Designing a minibinder against a DUF111 family protein

A strand edge offers hydrogen bonds, greasy side chains favor burial, and charged groups need water or a partner. This site, on a DUF111 family protein from Actinomycetota, presents all of these together, and an 84-residue minibinder has to accommodate them. Every structure and binding effect here is a model's prediction, not an experimental finding.

Target sequence, possibly one domain of the protein: MVVIDVAPYDEAPMSERTTRTQIEANVDDLDPRIWPRVIEQLLAVGADDAWITPIVMKKGRPAFTLGVLCGDGVIDDVRRVIFTETSSIGLRETIVTKHALPRSFTSVDVEGHPIAIKRANFDGTEVNRSVEWDDVVRVADALGMSANDVLVAALQAGREQQA

Starting binder: GKEWVISFSDANGDVVMRADIDRDGDYFILQVFDLERGPNHVAELRVDAKGMSDDEVIQWVIDLVLAFIADPELKREFFERYPR

Folding the sequences together gives this model.
Amino acid sequence: MVVIDVAPYDEAPMSERTTRTQIEANVDDLDPRIWPRVIEQLLAVGADDAWITPIVMKKGRPAFTLGVLCGDGVIDDVRRVIFTETSSIGLRETIVTKHALPRSFTSVDVEGHPIAIKRANFDGTEVNRSVEWDDVVRVADALGMSANDVLVAALQAGREQQA
Amino acid sequence: GKEWVISFSDANGDVVMRADIDRDGDYFILQVFDLERGPNHVAELRVDAKGMSDDEVIQWVIDLVLAFIADPELKREFFERYPR
């Protein structure tokens, strides 16, 4: 059974409810220089988010808790990354309800190249706009411009669309 | 353009798929989100809608996403063919 809701973008529901799994693992014996790669790999397989939290374990051992938030469709891949790329042999999982503003996409033009703008509405008002960073980098490379210059141009073009 | 959001929820109230439509005249940009995998698991395509009313566009998208919900292999093939 599927419930279908159709709304104009400006009248869309204030939040989007999904079920996620939050995974935690405490790790006290991994070279800390490895963590950025682990986080990158977790995001690459589709995790919603990945982070580390510094902790102190028993006997005063400095360590990190790895945290990951993900959906059921990618959880097996997430578990595989944790077990193959960290020293952890165990993890714990908590089912959580995630509420997020739905994202929509529009496009702006910078020197003939499209750049996506992610938008979010709350209670009928747009409360967030962000430029798709991968598009900024792609266009910067194509035009021989700095990424910052492309970002500024994209933000300006986005404000002009709102007229 | 004219923009719509179509949310597809299960019995628990979890949104499992969403479709965003941005129509500009005879064409629309369709983005389909597979929220069981993640918020960045998105298919995107430009669709020719010449001669279609807005209601017909919306219904066409509803029928497409319902087919994905009913046939996960079709969904997988669609997302592979039309990555954002």

Each round substitutes binder residues in the running best, initially the starting design. Residues belong to the binder unless identified as the target's.

1. Q: What happens with asparagine in place of Leu35 and leucine in place of Arg37? These loop residues meet the target, Leu35 at Glu16 and Arg20, Arg37 at Gly73 and Val74. A: Computed binding goes down, so the starting design stays. Asn35 keeps the backbone bond to target Arg20 and shifts toward target Thr18. Leu37 only grazes the surface, and the lost hydrogen bond to target Gly73 may contribute.

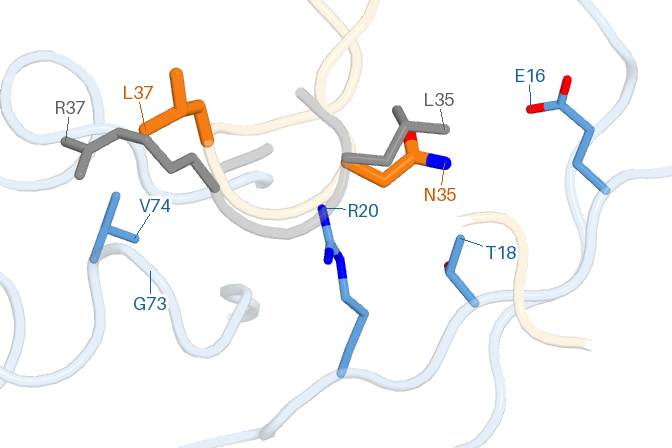
Asn35 and Leu37 near target Glu16, Thr18, Arg20, Gly73 and Val74, with old side chains gray, new ones orange and target residues blue. Throughout, dashed lines are the polar contacts of just the one model drawn; only those that persist from model to model count as bonds in the text.

2. Q: How about asparagine in place of Asp14, isoleucine in place of Arg18 and tyrosine in place of Asn40? Asp14 and Arg18 form salt bridges with target Arg17 and Glu16 respectively, while Asn40 hydrogen-bonds to target Arg103. A: Computed binding goes down, and the set is dropped. Asn14 still hydrogen-bonds to target Arg17, while Ile18 and Tyr40 rest against target Glu16 and Asp48. Trading charge pairs for neutral contacts probably hurts.

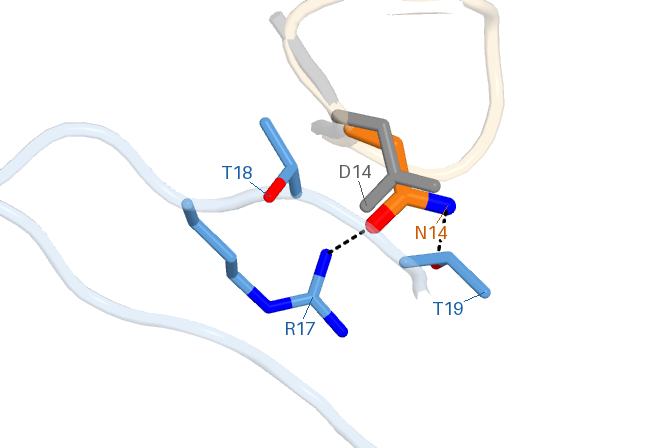
Asparagine in place of Asp14, with target Arg17, Thr18 and Thr19.

3. Q: What comes of methionine in place of Trp4, which skims target Ala7 through Tyr9, and leucine in place of Gln31, which lies against target Phe105? A: Computed binding holds about level, and neither is kept. Met4 nestles against target Ala7 and Pro8, and Leu31 still meets target Phe105. Packing lost at Val5 and Arg84 may offset any gain.

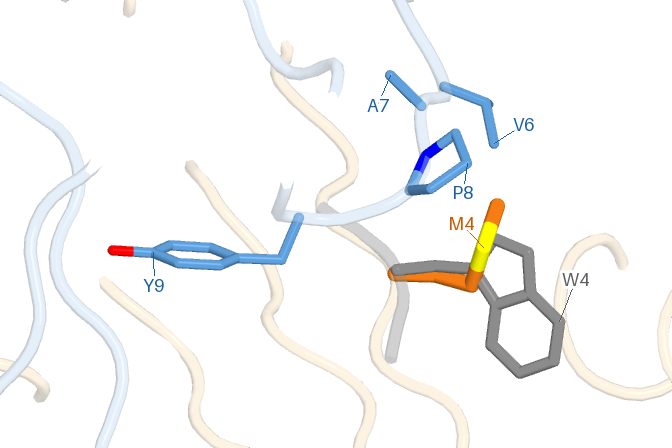
Methionine in place of Trp4, with target Val6, Ala7, Pro8 and Tyr9.

4. Q: What follows from glutamine in place of Glu3, valine in place of Ser9 and glutamate in place of Ala11? In the first strand, Glu3 and Ser9 pair backbones with target Tyr9 and Val3, and Glu3 also forms a salt bridge with target Arg119. Ala11 brushes target Met1. A: Computed binding goes up, giving a new running best. The backbone pairing survives, Gln3 exchanges the salt bridge for packing against target Tyr9, and Glu11 remains peripheral. Valine's preference for strands may help, though no substitution can be credited alone.

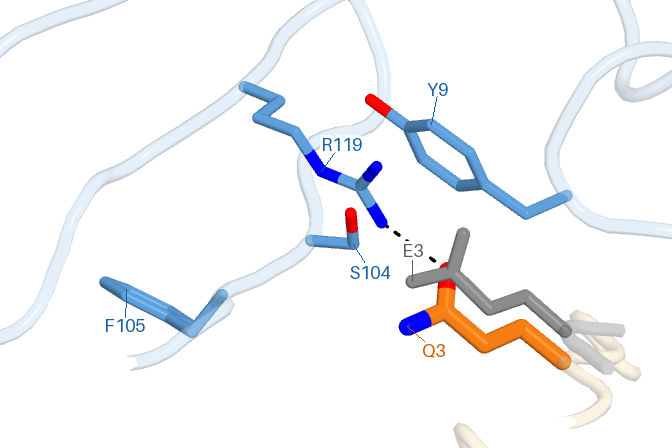
Glutamine in place of Glu3, with target Tyr9, Ser104, Phe105 and Arg119.

5. Q: What about asparagine in place of Asp20, a strand residue just within reach of target Arg103, and aspartate in place of Pro39, a loop residue against target Asp48? A: Computed binding goes up, and both carry forward. Asp39 forms salt bridges with target Arg20, Lys98 and Arg103, while Asn20 hydrogen-bonds to the target's Arg103 backbone. A carboxylate amid positive charges is a plausible explanation, although Phe33 and Val42 also gain packing on target Phe105.

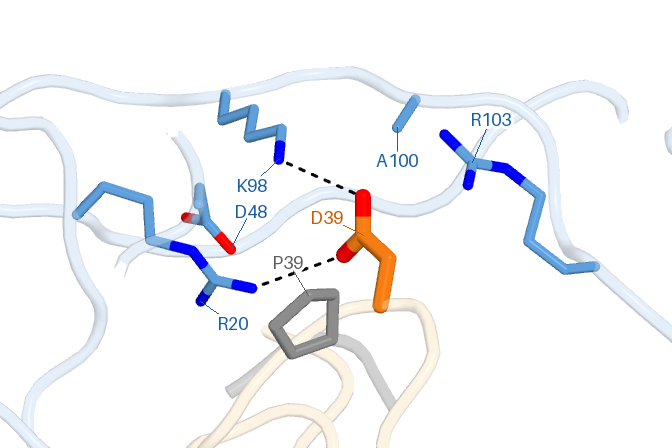
Aspartate in place of Pro39, with target Arg20, Asp48, Lys98, Ala100 and Arg103.

6. Q: How does the binder take serine in place of Val9, paired with target Val3, and threonine in place of Asn40, hydrogen-bonded to target Arg103? A: The pair is discarded as computed binding goes down. Ser9 preserves the backbone pairing, but Thr40 scarcely reaches target Arg103. That lost bond or serine's weaker strand preference could be responsible.

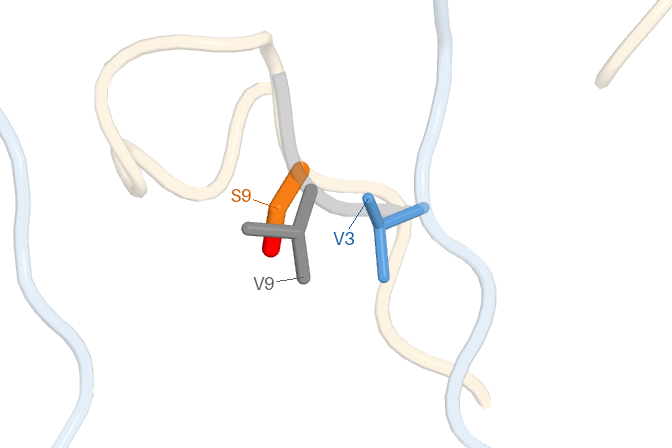
Serine in place of Val9, with target Val3.

7. Q: What results from methionine in place of Gln3, tryptophan in place of Phe8 and tyrosine in place of Glu36? Gln3 and Phe8 lean on target Tyr9 and Ile4, while the backbone of loop residue Glu36 bonds to target Asp72 and Gly73. A: Computed binding is essentially unchanged, as is the running best. Met3 and Trp8 keep the same partners. Tyr36 adds packing but loses the backbone bond to target Asp72, perhaps an even trade.

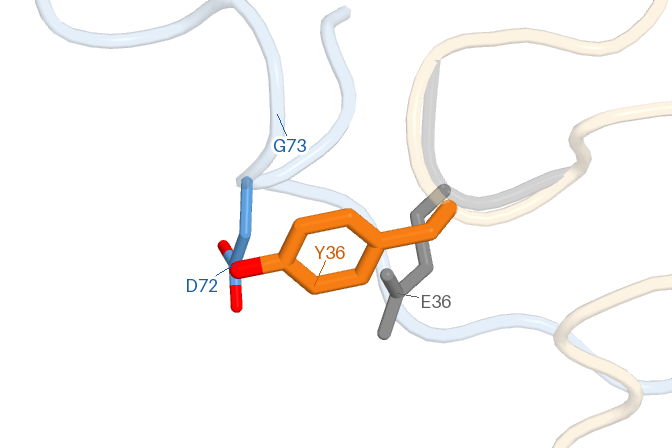
Tyrosine in place of Glu36, with target Asp72 and Gly73.

8. Q: And serine in place of Val9, asparagine in place of Arg18 and lysine in place of Glu36? Val9 pairs with target Val3, and Glu36 with target Asp72 and Gly73. From the second strand, Arg18 reaches target Glu16, Pro102 and the Arg103 backbone. A: Computed binding goes down, so none stays. Ser9 and Lys36 maintain their backbone bonds, and Lys36 adds a salt bridge with target Asp72. Asn18 manages only hydrogen bonding to target Glu16, so arginine's reach and charge may be missed.

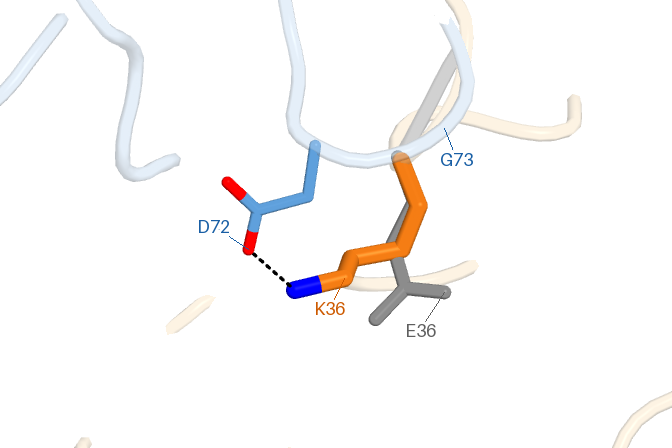
Lysine in place of Glu36, with target Asp72 and Gly73.

9. Q: What is the effect of arginine in place of Gln3, proline in place of Arg37 and proline in place of Asp39? Gln3 meets target Tyr9, Arg37 meets target Gly73 and Val74, and Asp39 engages target Arg20, Lys98 and Arg103. A: Computed binding goes down sharply, and the variant is set aside. No reliable binding arrangement emerges, so new contacts are unknown. Proline has neither charge nor a backbone NH, and may also distort this loop.

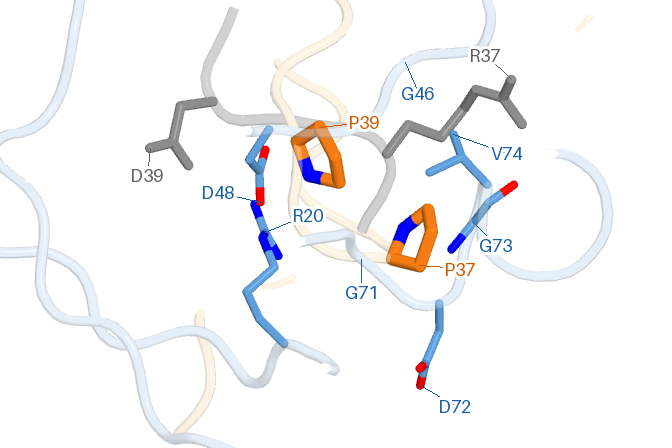
Pro37 and Pro39 overlaid on the earlier design's pose, near target Arg20, Asp48, Asp72, Gly73 and Val74.

10. Q: What happens with aspartate in place of Ser7, isoleucine in place of Glu36 and glutamine in place of Asn40? Ser7 pairs backbones with target Asp5, Glu36 does so with target Asp72 and Gly73, and Asn40 bonds to target Arg103. A: Computed binding goes down steeply, leaving the running best in place. Asp7 stays paired but brings negative charge beside target Asp5, while Ile36 and Gln40 lose their predecessors' hydrogen bonds. Repulsion and a loosened loop probably combine.

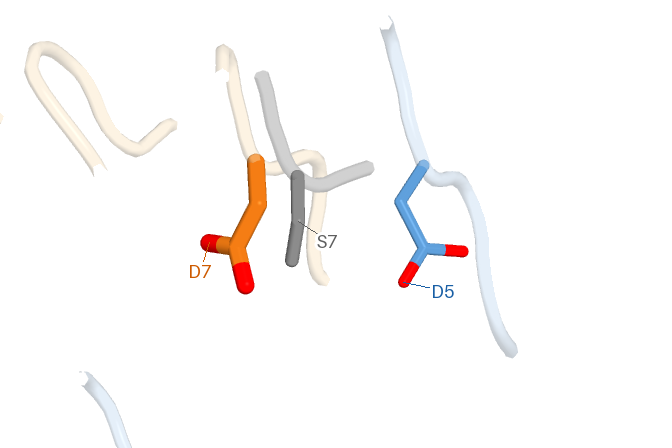
Aspartate in place of Ser7, with target Asp5.

11. Q: How about arginine in place of Ser7, phenylalanine in place of Leu35 and arginine in place of Glu36? Their backbones bond to the target, Ser7 at Asp5, Leu35 at Arg20, and Glu36 at Asp72 and Gly73. A: Computed binding goes down, and nothing carries forward. Arg7 gains salt bridges with target Asp5 and Glu16, and Phe35 adds packing. However, Arg36 loses its backbone bonds, and Arg18 and Asn20 release the target's Arg103 backbone, suggesting a poorer overall fit.

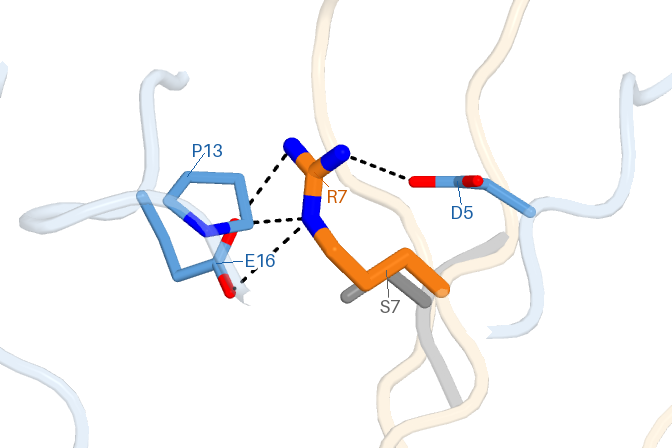
Arginine in place of Ser7, with target Asp5, Pro13 and Glu16.

12. Q: What comes of lysine in place of Ser7, alanine in place of Gly13 and asparagine in place of Arg18? Ser7 pairs with target Asp5, Gly13 grazes target Arg17, and Arg18 spans target Glu16, Pro102 and Arg103. A: Computed binding goes down a long way, and these are dropped. Lys7 stays paired and lies against target Pro13 and Glu16 without a salt bridge, while Asn18 retains only target Glu16. Ala13 changes no contact, but might strain a loop suited to glycine.

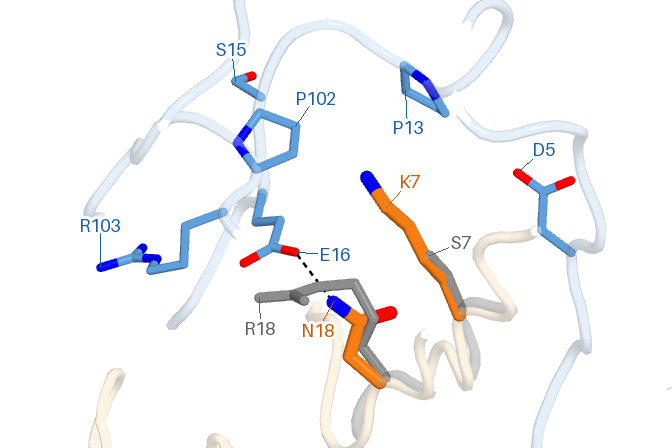
Lys7 and Asn18, with target Asp5, Pro13, Glu16, Pro102 and Arg103.

13. Q: What about glutamine in place of Asp24, arginine in place of Glu44 and methionine in place of Ile62? Among the strand residues, Asp24 has no lasting target contact and Glu44 skims target Phe105. In the helix, Ile62 rests on target Ile4. A: Computed binding goes up, and this becomes the running best. Arg44 packs against target Thr106, Met62 still covers target Ile4, and Gln24 stays clear. Arg84 gains contact with target Glu132, though Asn20 loses its bond to target Arg103. Added packing or reduced negative charge may help, but the contacts single out no cause.

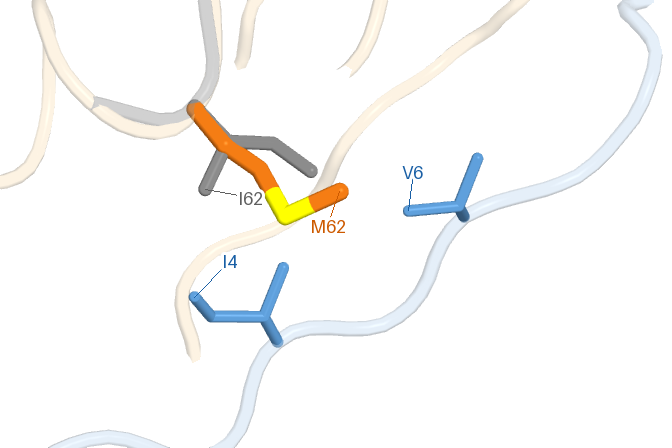
Methionine in place of Ile62, with target Ile4 and Val6.

14. Q: What follows from arginine in place of Ser7, threonine in place of Arg18 and valine in place of Gln31? Ser7 pairs with target Asp5, Arg18 holds target Glu16, Pro102 and Arg103, and Gln31 both packs against target Phe105 and bonds to its backbone. A: Computed binding goes down heavily, so the running best stands. Arg7 forms a salt bridge with target Asp5, but Thr18 hardly reaches target Glu16 and Val31 keeps only its packing. The shorter side chains probably give up more than Arg7 adds.

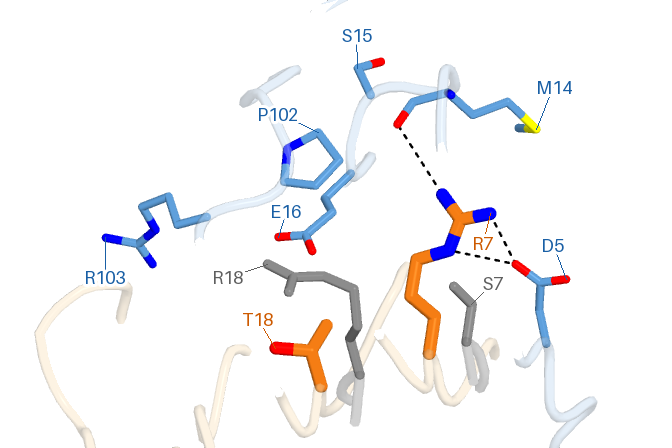
Arg7 and Thr18, with target Asp5, Glu16, Pro102 and Arg103.

15. Q: How does the binder take serine in place of Val9, paired with target Val3, and glutamate in place of Asp39, which bridges target Arg20, Lys98 and Arg103? A: Computed binding goes down, and neither is retained. Glu39 keeps its salt bridge only with target Lys98 and approaches the negative target Asp48, suggesting that it is too long. Ser9 stays paired but may share the cost.

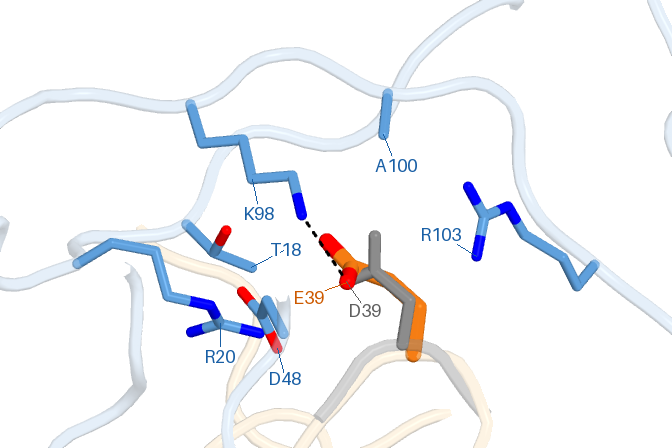
Glutamate in place of Asp39, with target Arg20, Asp48, Lys98 and Arg103.

The overall best comes from round 13, with computed binding far above the start and a confidently predicted interface. It carries Gln3, Val9 and Glu11 from round 4, Asn20 and Asp39 from round 5, and Gln24, Arg44 and Met62 from round 13.

Final binder: GKQWVISFVDENGDVVMRANIDRQGDYFILQVFDLERGDNHVARLRVDAKGMSDDEVIQWVMDLVLAFIADPELKREFFERYPR

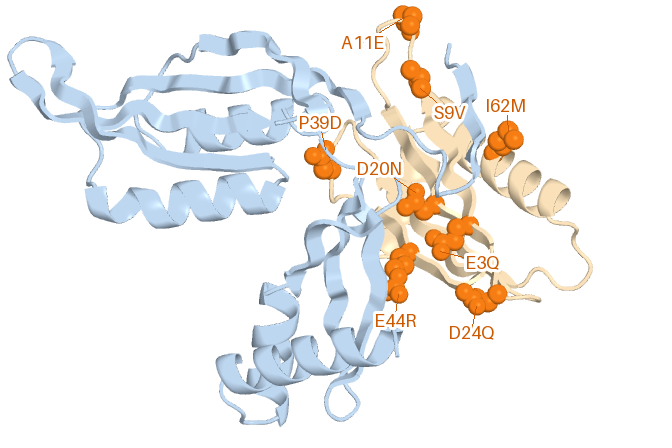
The final complex, with the target pale blue, the binder pale orange and side chains that differ from the start as orange spheres.

The predictions favor a binder strand whose positions 3, 5, 7 and 9 pair with the target's backbone from Tyr9 to Val3. Hydrophobic Ile6, Phe8, Ile58, Met62, Leu66 and Ile69 cover target Val2, Ile4 and Val6, while Gln31, Phe33 and Val42 gather around target Phe105. Small, neutral serine is favored at position 7 and valine at 9.

The predictions also favor precisely placed charges: Asp14 beside target Arg17, long Arg18 reaching target Glu16, and short Asp39 among target Arg20, Lys98 and Arg103. The loop from Leu35 to Asn40 should keep its hydrogen bonds. They disfavor charged residues at 7, shorter neutral residues at 18, glutamate at 39 and prolines in that loop, even when a variant gains a salt bridge elsewhere. Because the substitutions come in groups, each preference remains an inference.